The target is a eukaryotic NTF2 domain-containing protein.

Target sequence: MEEQIDLVGKAFADHYYHLFDNDRPALSSLYKPSSMLTFEGHKRQGVEDITAKLTSLPFDQCRHVINTIDSQPSFSGGIVVFISGSLQLPGEEHHLRFSQMFHLIPMLEGNFYVQNDIFRLNYG

Starting nanobody, numbered sequentially along the chain: QVQLQESGGGLVQPGGSLRLSCAASGFTFSDYWMNWVRQAPEKGLEWVSAISRDGSETYYKDSVKGRFTVSRDNAKNTLYLQMNSLKPEDAAQYYCAKIVFSAEINLDYRGQGTQVTVSS

This is the structural model for those sequences.
């Protein structure tokens, strides 16, 4: 269902950035040992390494503003979500632009986990 | 502890209407997108409708668009499904469910359900 895919992508993006901006350690619950994060070209694999990277970022009190969300189905009920937006940091007048891709894999009872996570700042 | 309790099901004739309610407790209801899902006998769970945290965005399975309306009252921690123009294929056990994203399946994300039966 096209609308259900868009629903999942939007609900996920809303959930992810809410956690990132307000309770970053809780992001660990989204990943499995097989999950991989690439953040600005630096790769991490597994829950511990991904969480350590995300919590170490100098993004305290940041606020993500989503501009676009695109979602597509993948094999076996998976969903690819591509997000563009801006990142507002305290004391900064100009917002940083970013793109981020998630590959969500279905679990039992309609739940999803993040298999792949790729984040890029977009310089002008 | 998360609790979801559906009500409002019953027996209706084709073309009839029902209003389902789902009472939520044990979590901050307004922080979560909510679903309605349904299960007919010998079938898997079928997604029906969803609503954003503040109710500003609603989503529907194609077969129920125009007939069903999802809504929520965050002050009362209650999710609703108004079902109009009911058809025999809508007969199912209806569940409300919290939309969650987690690598672990340790939480109960849906209620016990309420039965909707459509017969002439």
């Amino acid at each position: 269902m096209e609308e259900q895919i868009d629903l999942v992508g939007k609900a996920f993006a809303d959930h992810y950035y809410h956690l990132f901006d307000n309770d970053r350690p809780a992001l660990s619950s989204l990943y499995k040992p097989s999950s991989m994060l690439t953040f600005e070209g630096h790769k991490r694999q597994g829950v511990e390494d991904i969480t350590a990277k995300l919590t170490s970022l100098p993004f305290d009190q940041c606020r993500h503003v989503i501009n676009t969300i695109d979602s597509q189905p993948s094999f076996s009920g998976g969903i690819v979500v591509f997000i563009s937006g801006s990142l507002q940091l305290p004391g900064e007048e100009h917002h940083l632009r970013f793109s981020q891709m998630f590959h969500l894999i279905p679990m039992l009872e309609g739940n999803f986990y993040v298999q792949n996570d790729i984040f890029r700042l977009n310089y002008g | 502890q998360v609790q979801l309790q559906e009500s409002g099901g019953g027996l209706v004739q084709p073309g009839g209407s029902l209003r389902l309610s789902c009472a939520a407790s044990g979590f901050t209801f307004s922080d979560y997108w909510m679903n309605w899902v349904r299960q007919a006998p010998e079938k898997g769970l079928e997604w029906v409708s969803a609503i954003s945290r503040d109710g500003s965005e609603t989503y529907y399975k194609d077969s129920v668009k125009g007939r069903f309306t999802v809504s929520r009252d965050n002050a009362k921690n209650t999710l609703y499904l108004q079902m109009n123009s009911l058809k025999p294929e809508d007969a199912a056990q209806y569940y409300c469910a919290k939309i969650v994203f987690s690598a672990e399946i340790n939480l109960d994300y849906r209620g016990q359900g309420t039965q909707v039966t459509v017969s002439s």

All structures and binding outcomes described here come from computation, and none has been measured.

## Mutant 1: W33M

The starting nanobody is our first reference. If I introduce W33M into its CDR1, does binding go down?

Result: Yes, predicted binding drops sharply. The binder's Trp33 lies against Leu7, Lys10 and Ala11 on a target helix and hydrogen-bonds to target Asp14. Methionine keeps only Leu7 and Ala11, and the binder's Tyr60 and Lys65 also lose their polar contacts with target Glu3. The site probably needs the broad indole ring and its hydrogen-bond donor.

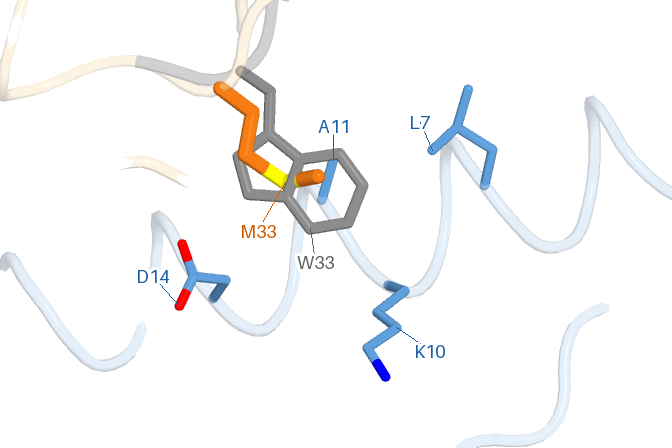
W33M beside target Leu7, Lys10, Ala11 and Asp14, with the old side chain in gray, the new one in orange and target residues in blue. Only one of the repeated predictions is pictured each time, with dashes for its possible hydrogen bonds; a bond that most other predictions lack is treated as absent in the text.

## Mutant 2: R53Y

Is the R53Y mutant, altered in CDR2, a stronger binder?

Result: No, it is predicted to be much weaker. The binder's Arg53 forms a salt bridge with target Asp14. Tyrosine still reaches that aspartate but offers it no positive charge, which likely explains much of the loss. The binder's Tyr59 and Tyr60 also let go of target Glu3. We keep Arg53.

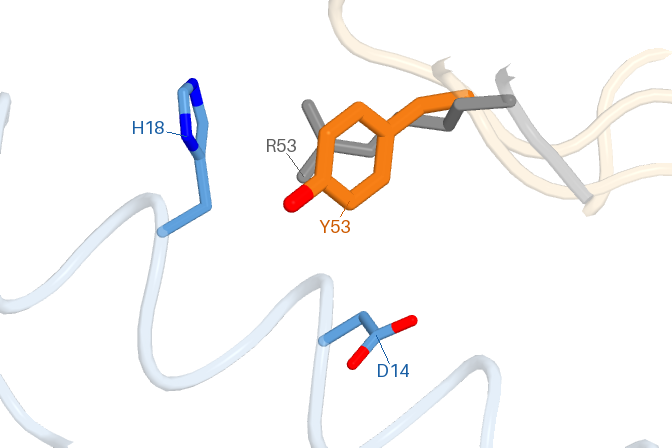
R53Y with target Asp14 and His18.

## Mutant 3: E57F and V100M

Does a mutant with E57F in CDR2 and V100M in CDR3 gain or lose affinity compared with the reference?

Result: It loses predicted affinity. Both before and after, binder residue 57 only grazes target Lys10, and residue 100 only brushes target Asn111 and Phe112. These contacts do not explain the loss, and we cannot tell which substitution causes it. Neither is kept.

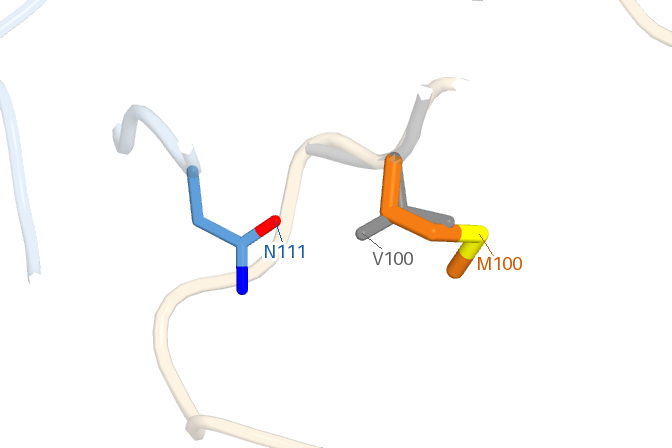
V100M with target Asn111.

## Mutant 4: Y59N and F101M

How do Y59N in CDR2 and F101M in CDR3 alter the way the binder recognises the target?

Result: Predicted recognition worsens greatly. In the reference, Tyr59 rests on target Glu3 and Leu7 and hydrogen-bonds to Lys10, while the binder's Phe101 nestles among target Val8, Ala11, Phe12, His15 and Phe112. The mutant cannot be placed reliably on the target, so we have no new contacts to inspect. Losing either aromatic ring could be responsible, and the reference keeps both.

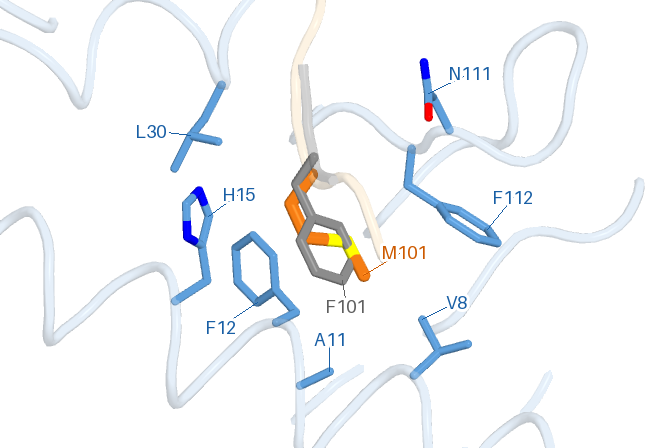
F101M among target Val8, Ala11, Phe12, His15 and Phe112.

## Mutant 5: F101S

Does F101S alone improve complementarity at the interface?

Result: No, modelled binding is far worse, and no trustworthy bound arrangement emerges. This time we can assign the loss to binder position 101. A small, polar serine presumably leaves empty the largely hydrophobic pocket that phenylalanine fills between the target's helix and its strand residue Phe112.

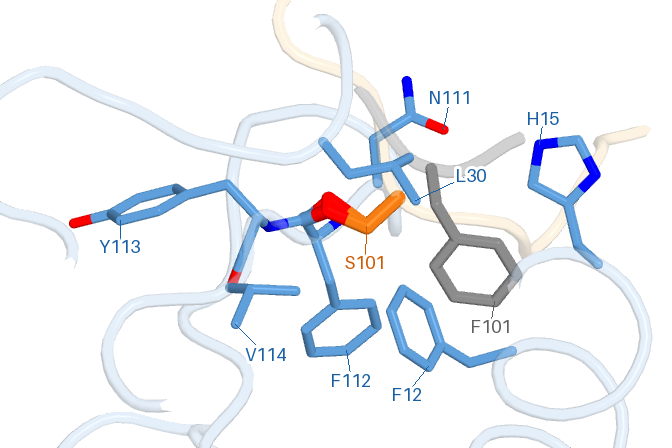
F101S with target Phe12, His15, Leu30 and Phe112.

## Mutant 6: I105P

So if I introduce I105P, further along CDR3, does binding go down?

Result: No, predicted binding goes up. The binder's Ile105 sits against target Met107, whereas proline makes only glancing contact with it, so the contacts do not account for the gain. One possibility is that proline, whose ring restricts the backbone, steadies the loop in a shape suited to binding. This mutant becomes the reference.

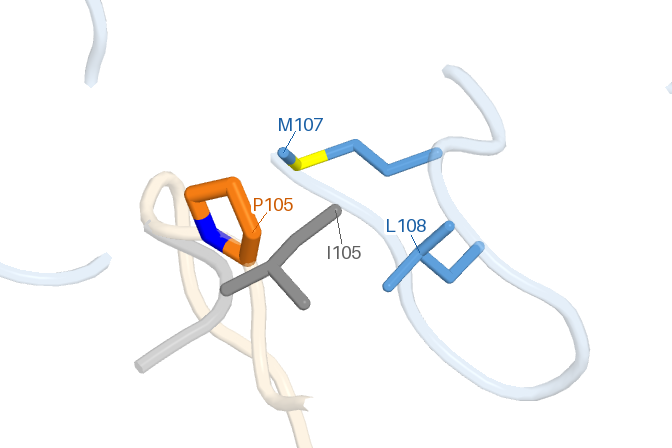
I105P with target Met107 and Leu108.

## Mutant 7: R53A and A103E

Is the mutant carrying R53A in CDR2 and A103E in CDR3 a stronger binder?

Result: No, it is computed to be far weaker, and its position on the target is uncertain. R53A removes the charge that pairs with target Asp14. The binder's Ala103 makes a backbone-to-backbone hydrogen bond with target Ser29 and fits against Tyr31 and Lys32, where a long, charged glutamate may be hard to accommodate. Either change could do the damage, and neither is carried forward.

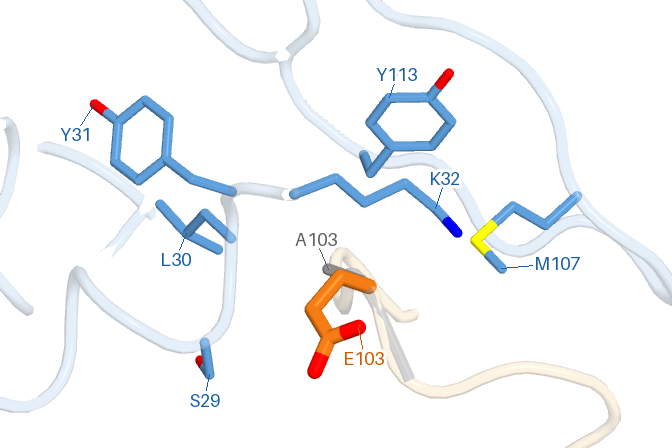
A103E with target Ser29, Leu30, Tyr31 and Lys32.

## Mutant 8: A103L

Compared with the reference, does A103L gain or lose affinity?

Result: It loses a great deal of predicted affinity, and no dependable complex is found. Leucine is nonpolar like alanine, so size is the likely problem. With the binder's backbone close enough to hydrogen-bond to target Ser29, there may be room for little more than a methyl group beside target Tyr31 and Lys32.

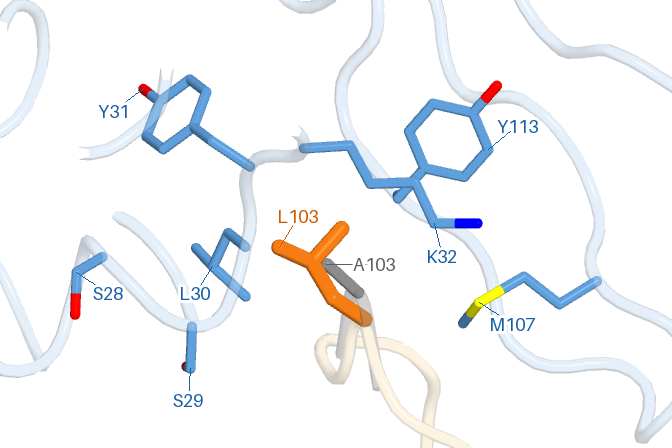
A103L with target Ser29, Tyr31, Lys32, Met107 and Tyr113.

## Mutant 9: Y59R and F101L

What do Y59R and F101L together do to recognition of the target?

Result: Modelled recognition becomes much worse. In the current reference, Tyr59 leans on target Leu7 and Phe101 occupies its usual pocket, but the mutant has no reliable binding mode. Arginine may cover a leucine less well than a flat ring does, and leucine may underfill the pocket. This pair cannot separate those explanations.

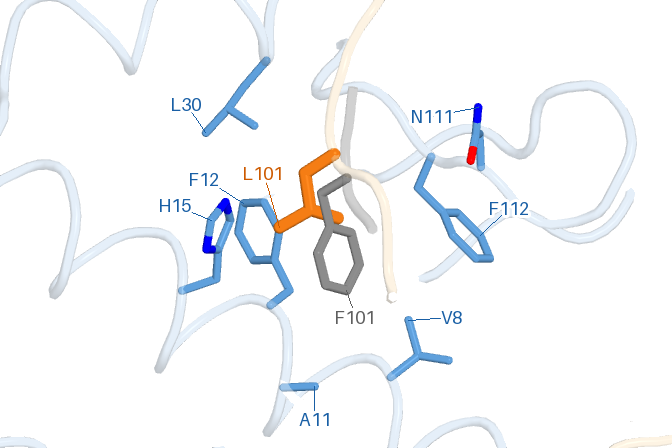
F101L with target Val8, Ala11, Phe12, His15 and Phe112.

## Mutant 10: N106Q

Does N106Q, in CDR3, make the binder a better match for the target surface?

Result: Yes, predicted binding improves. The binder's Asn106 has no lasting contact with the target, while glutamine, longer by a methylene group, just reaches target Glu109 and Asn111. Elsewhere, binder Tyr59 gains contact with target Asp6, and binder Tyr109 loses its hydrogen bond and packing with target Asn111. The extra reach may help, though such mixed changes give no clear explanation. The new reference carries I105P and N106Q.

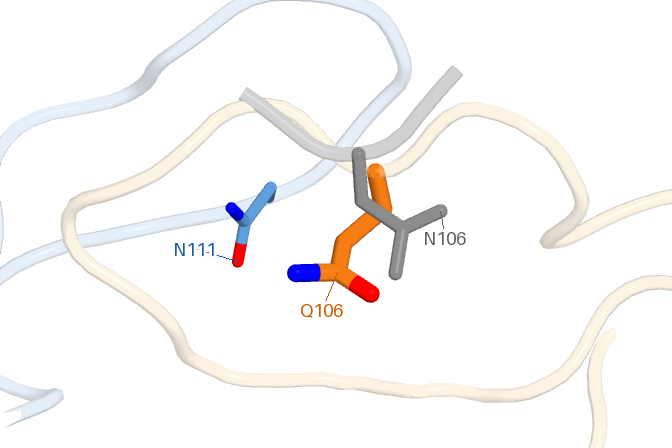
N106Q with target Asn111.

## Mutant 11: L107S and Y109L

If I now introduce L107S and Y109L into CDR3, does binding fall?

Result: No, it is predicted to rise. Binder position 107 makes no persistent target contact as either leucine or serine. The binder's Tyr109 touches and hydrogen-bonds to the target's Glu109; leucine gives up that bonding and lies against both Glu109 and Gly110.

Nearby, binder Val100 gains a backbone-to-backbone hydrogen bond with target Phe112, and binder Gln106 settles against target Asn111. The binder's Tyr59 trades its contact with target Asp6 for a hydrogen bond to Lys10. CDR3 seems to sit better along the target strand, though this mutant alone cannot credit either substitution. Both join the reference.

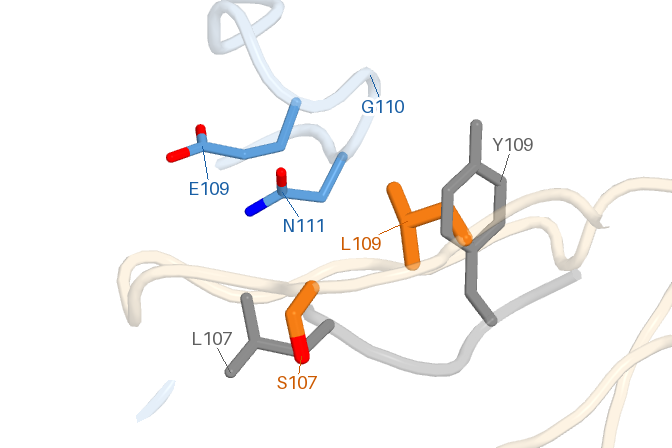
Y109L and L107S with target Glu109, Gly110 and Asn111.

## Mutant 12: L109Y

Is the L109Y mutant, which restores tyrosine while keeping the binder's Ser107, a stronger binder?

Result: No, it is predicted to be weaker. Tyrosine hydrogen-bonds to target Glu109 again but loses contact with Gly110, and the backbone bond between binder Val100 and target Phe112 disappears. So leucine itself matters in this background, perhaps because it lets the loop lie closer to the strand. A new hydrogen bond has to be weighed against what it displaces.

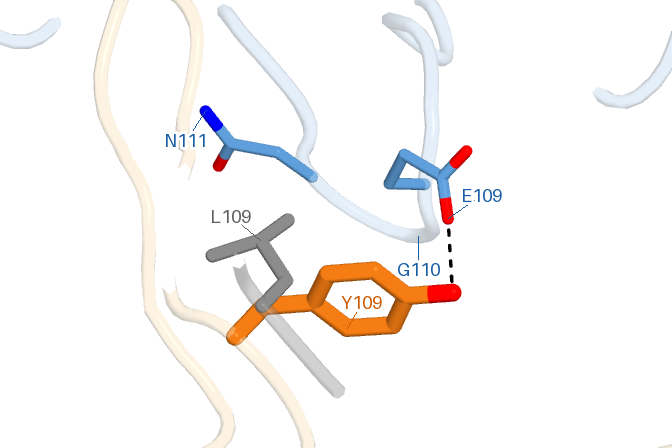
L109Y with target Glu109, Gly110 and Asn111.

## Mutant 13: L109M

Does L109M gain or lose affinity relative to the reference?

Result: Neither; predicted affinity is about the same. Methionine preserves leucine's contacts with target Glu109 and Gly110 and adds Asn111, with no evident benefit. This suggests that the position suits a medium-sized, nonaromatic hydrophobic side chain without demanding an exact shape. The reference keeps Leu109.

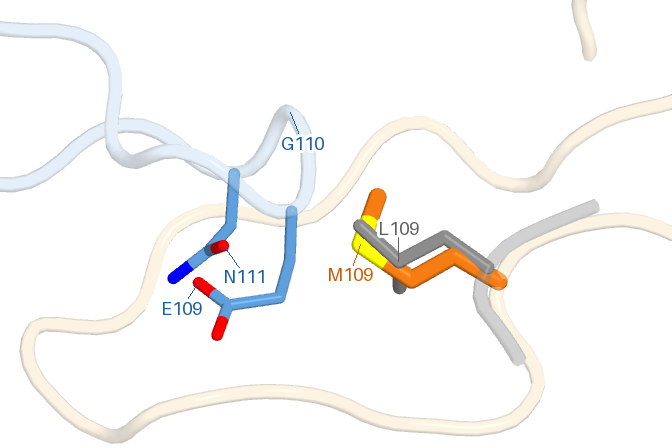
L109M with target Glu109, Gly110 and Asn111.

## Mutant 14: F101L

How does F101L, now on its own, alter recognition of the target?

Result: Computed recognition worsens sharply. Leucine still meets target Ala11, Phe12 and His15, but no longer reaches Val8 or Phe112. Other parts of CDR3 loosen too: Val100 loses its backbone bond to target Phe112, Gln106 its packing with target Asn111, and Leu109 its contact with target Gly110.

Binder Trp33 and Arg53 gain packing with target Asp14 and His18 respectively, while binder Asp62 comes near the like-charged target Glu3. Hydrophobicity alone appears insufficient here, and the ring is probably needed to span the pocket.

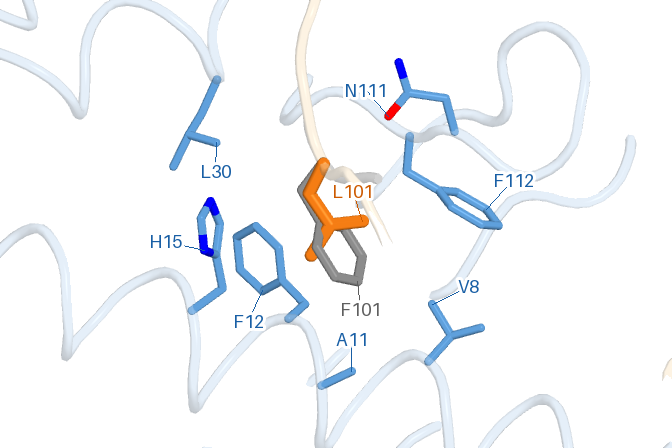
F101L among target Val8, Ala11, Phe12, His15 and Phe112.

## Mutant 15: F101R

Does F101R improve complementarity with the target?

Result: No, binding is expected to be far worse, and the complex cannot be modelled with confidence. Arginine is long, but entering the pocket would mean burying a positive charge among mostly nonpolar target residues. It also lacks the aromatic ring, as does every other replacement tried here.

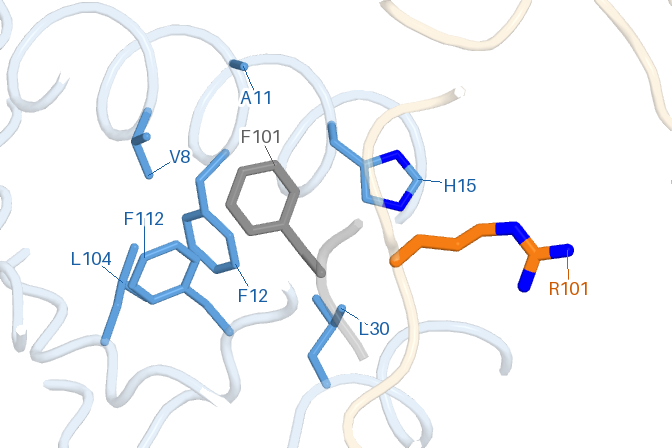
F101R with target Val8, Ala11, Phe12, His15 and Phe112.

## Mutant 16: P105D

So if I introduce P105D, does binding go down?

Result: No, predicted binding holds roughly steady. The binder's Pro105 now only skims target Glu109, and aspartate just brushes target Met107 and Leu108. Binder Arg110 gains a salt bridge with target Glu109. Against that, binder Tyr59 and Val100 lose their hydrogen bonds to target Lys10 and Phe112, and binder Gln106 loses its packing with target Asn111. The gain and losses may cancel, and Pro105 stays.

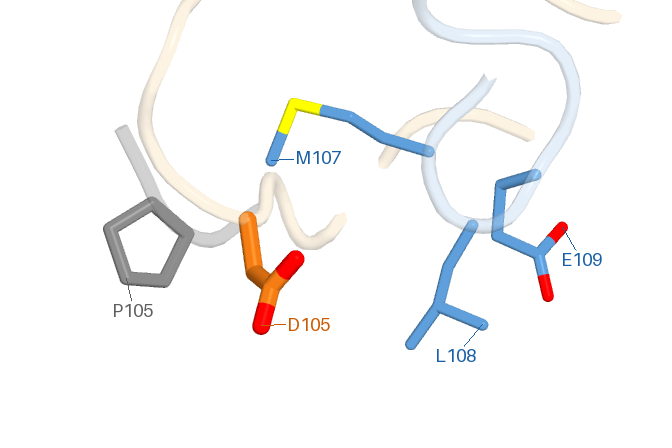
P105D with target Met107, Leu108 and Glu109.

## What this target wants

The best design is mutant 11, which carries I105P, N106Q, L107S and Y109L. It is predicted to bind far better than the starting nanobody, and its interface is modelled with confidence.

Final sequence: QVQLQESGGGLVQPGGSLRLSCAASGFTFSDYWMNWVRQAPEKGLEWVSAISRDGSETYYKDSVKGRFTVSRDNAKNTLYLQMNSLKPEDAAQYYCAKIVFSAEPQSDLRGQGTQVTVSS

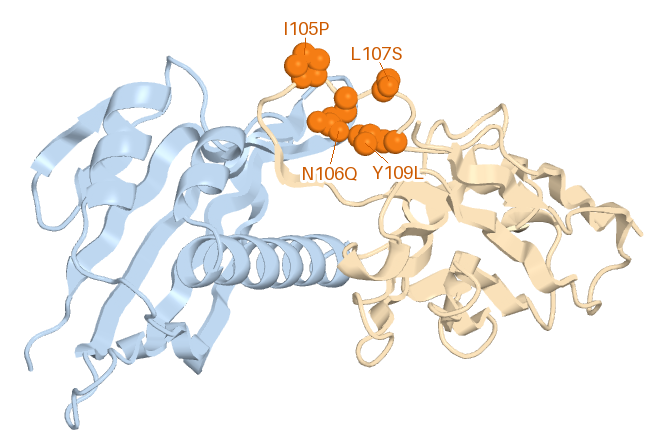
The final complex, with the target in pale blue, the binder in pale orange and the side chains that differ from the start as orange spheres.

The predictions favor phenylalanine at binder position 101, filling the pocket formed by target Val8, Ala11, Phe12, His15 and Phe112. Along the target helix, they favor the binder's Trp33 for its broad ring and hydrogen-bond donor, and Arg53 for its positive charge, both facing target Asp14. Binder Trp47, Ala50 and Tyr59 cover target Leu7, while Tyr60 and Lys65 hold target Glu3, although none of these binder residues is tested on its own.

In CDR3, the modelled interface relies heavily on the backbone: Val100, Ser102 and Glu104 hydrogen-bond along target Asn111 and Phe112, and Ala103 bonds to target Ser29. The favored side chains seem to be those that accommodate this arrangement: a small alanine at 103, proline or aspartate at 105, glutamine at 106, and leucine or methionine at 109. The binder's Ser107 is retained, but its own contribution is unknown.

The predictions argue against replacing the rings at binder positions 33 and 101, removing the charge at 53, adding bulk at 103, or returning tyrosine to 109. They favor preserving the central anchors and adjusting the stretch of CDR3 at the edge of the interface.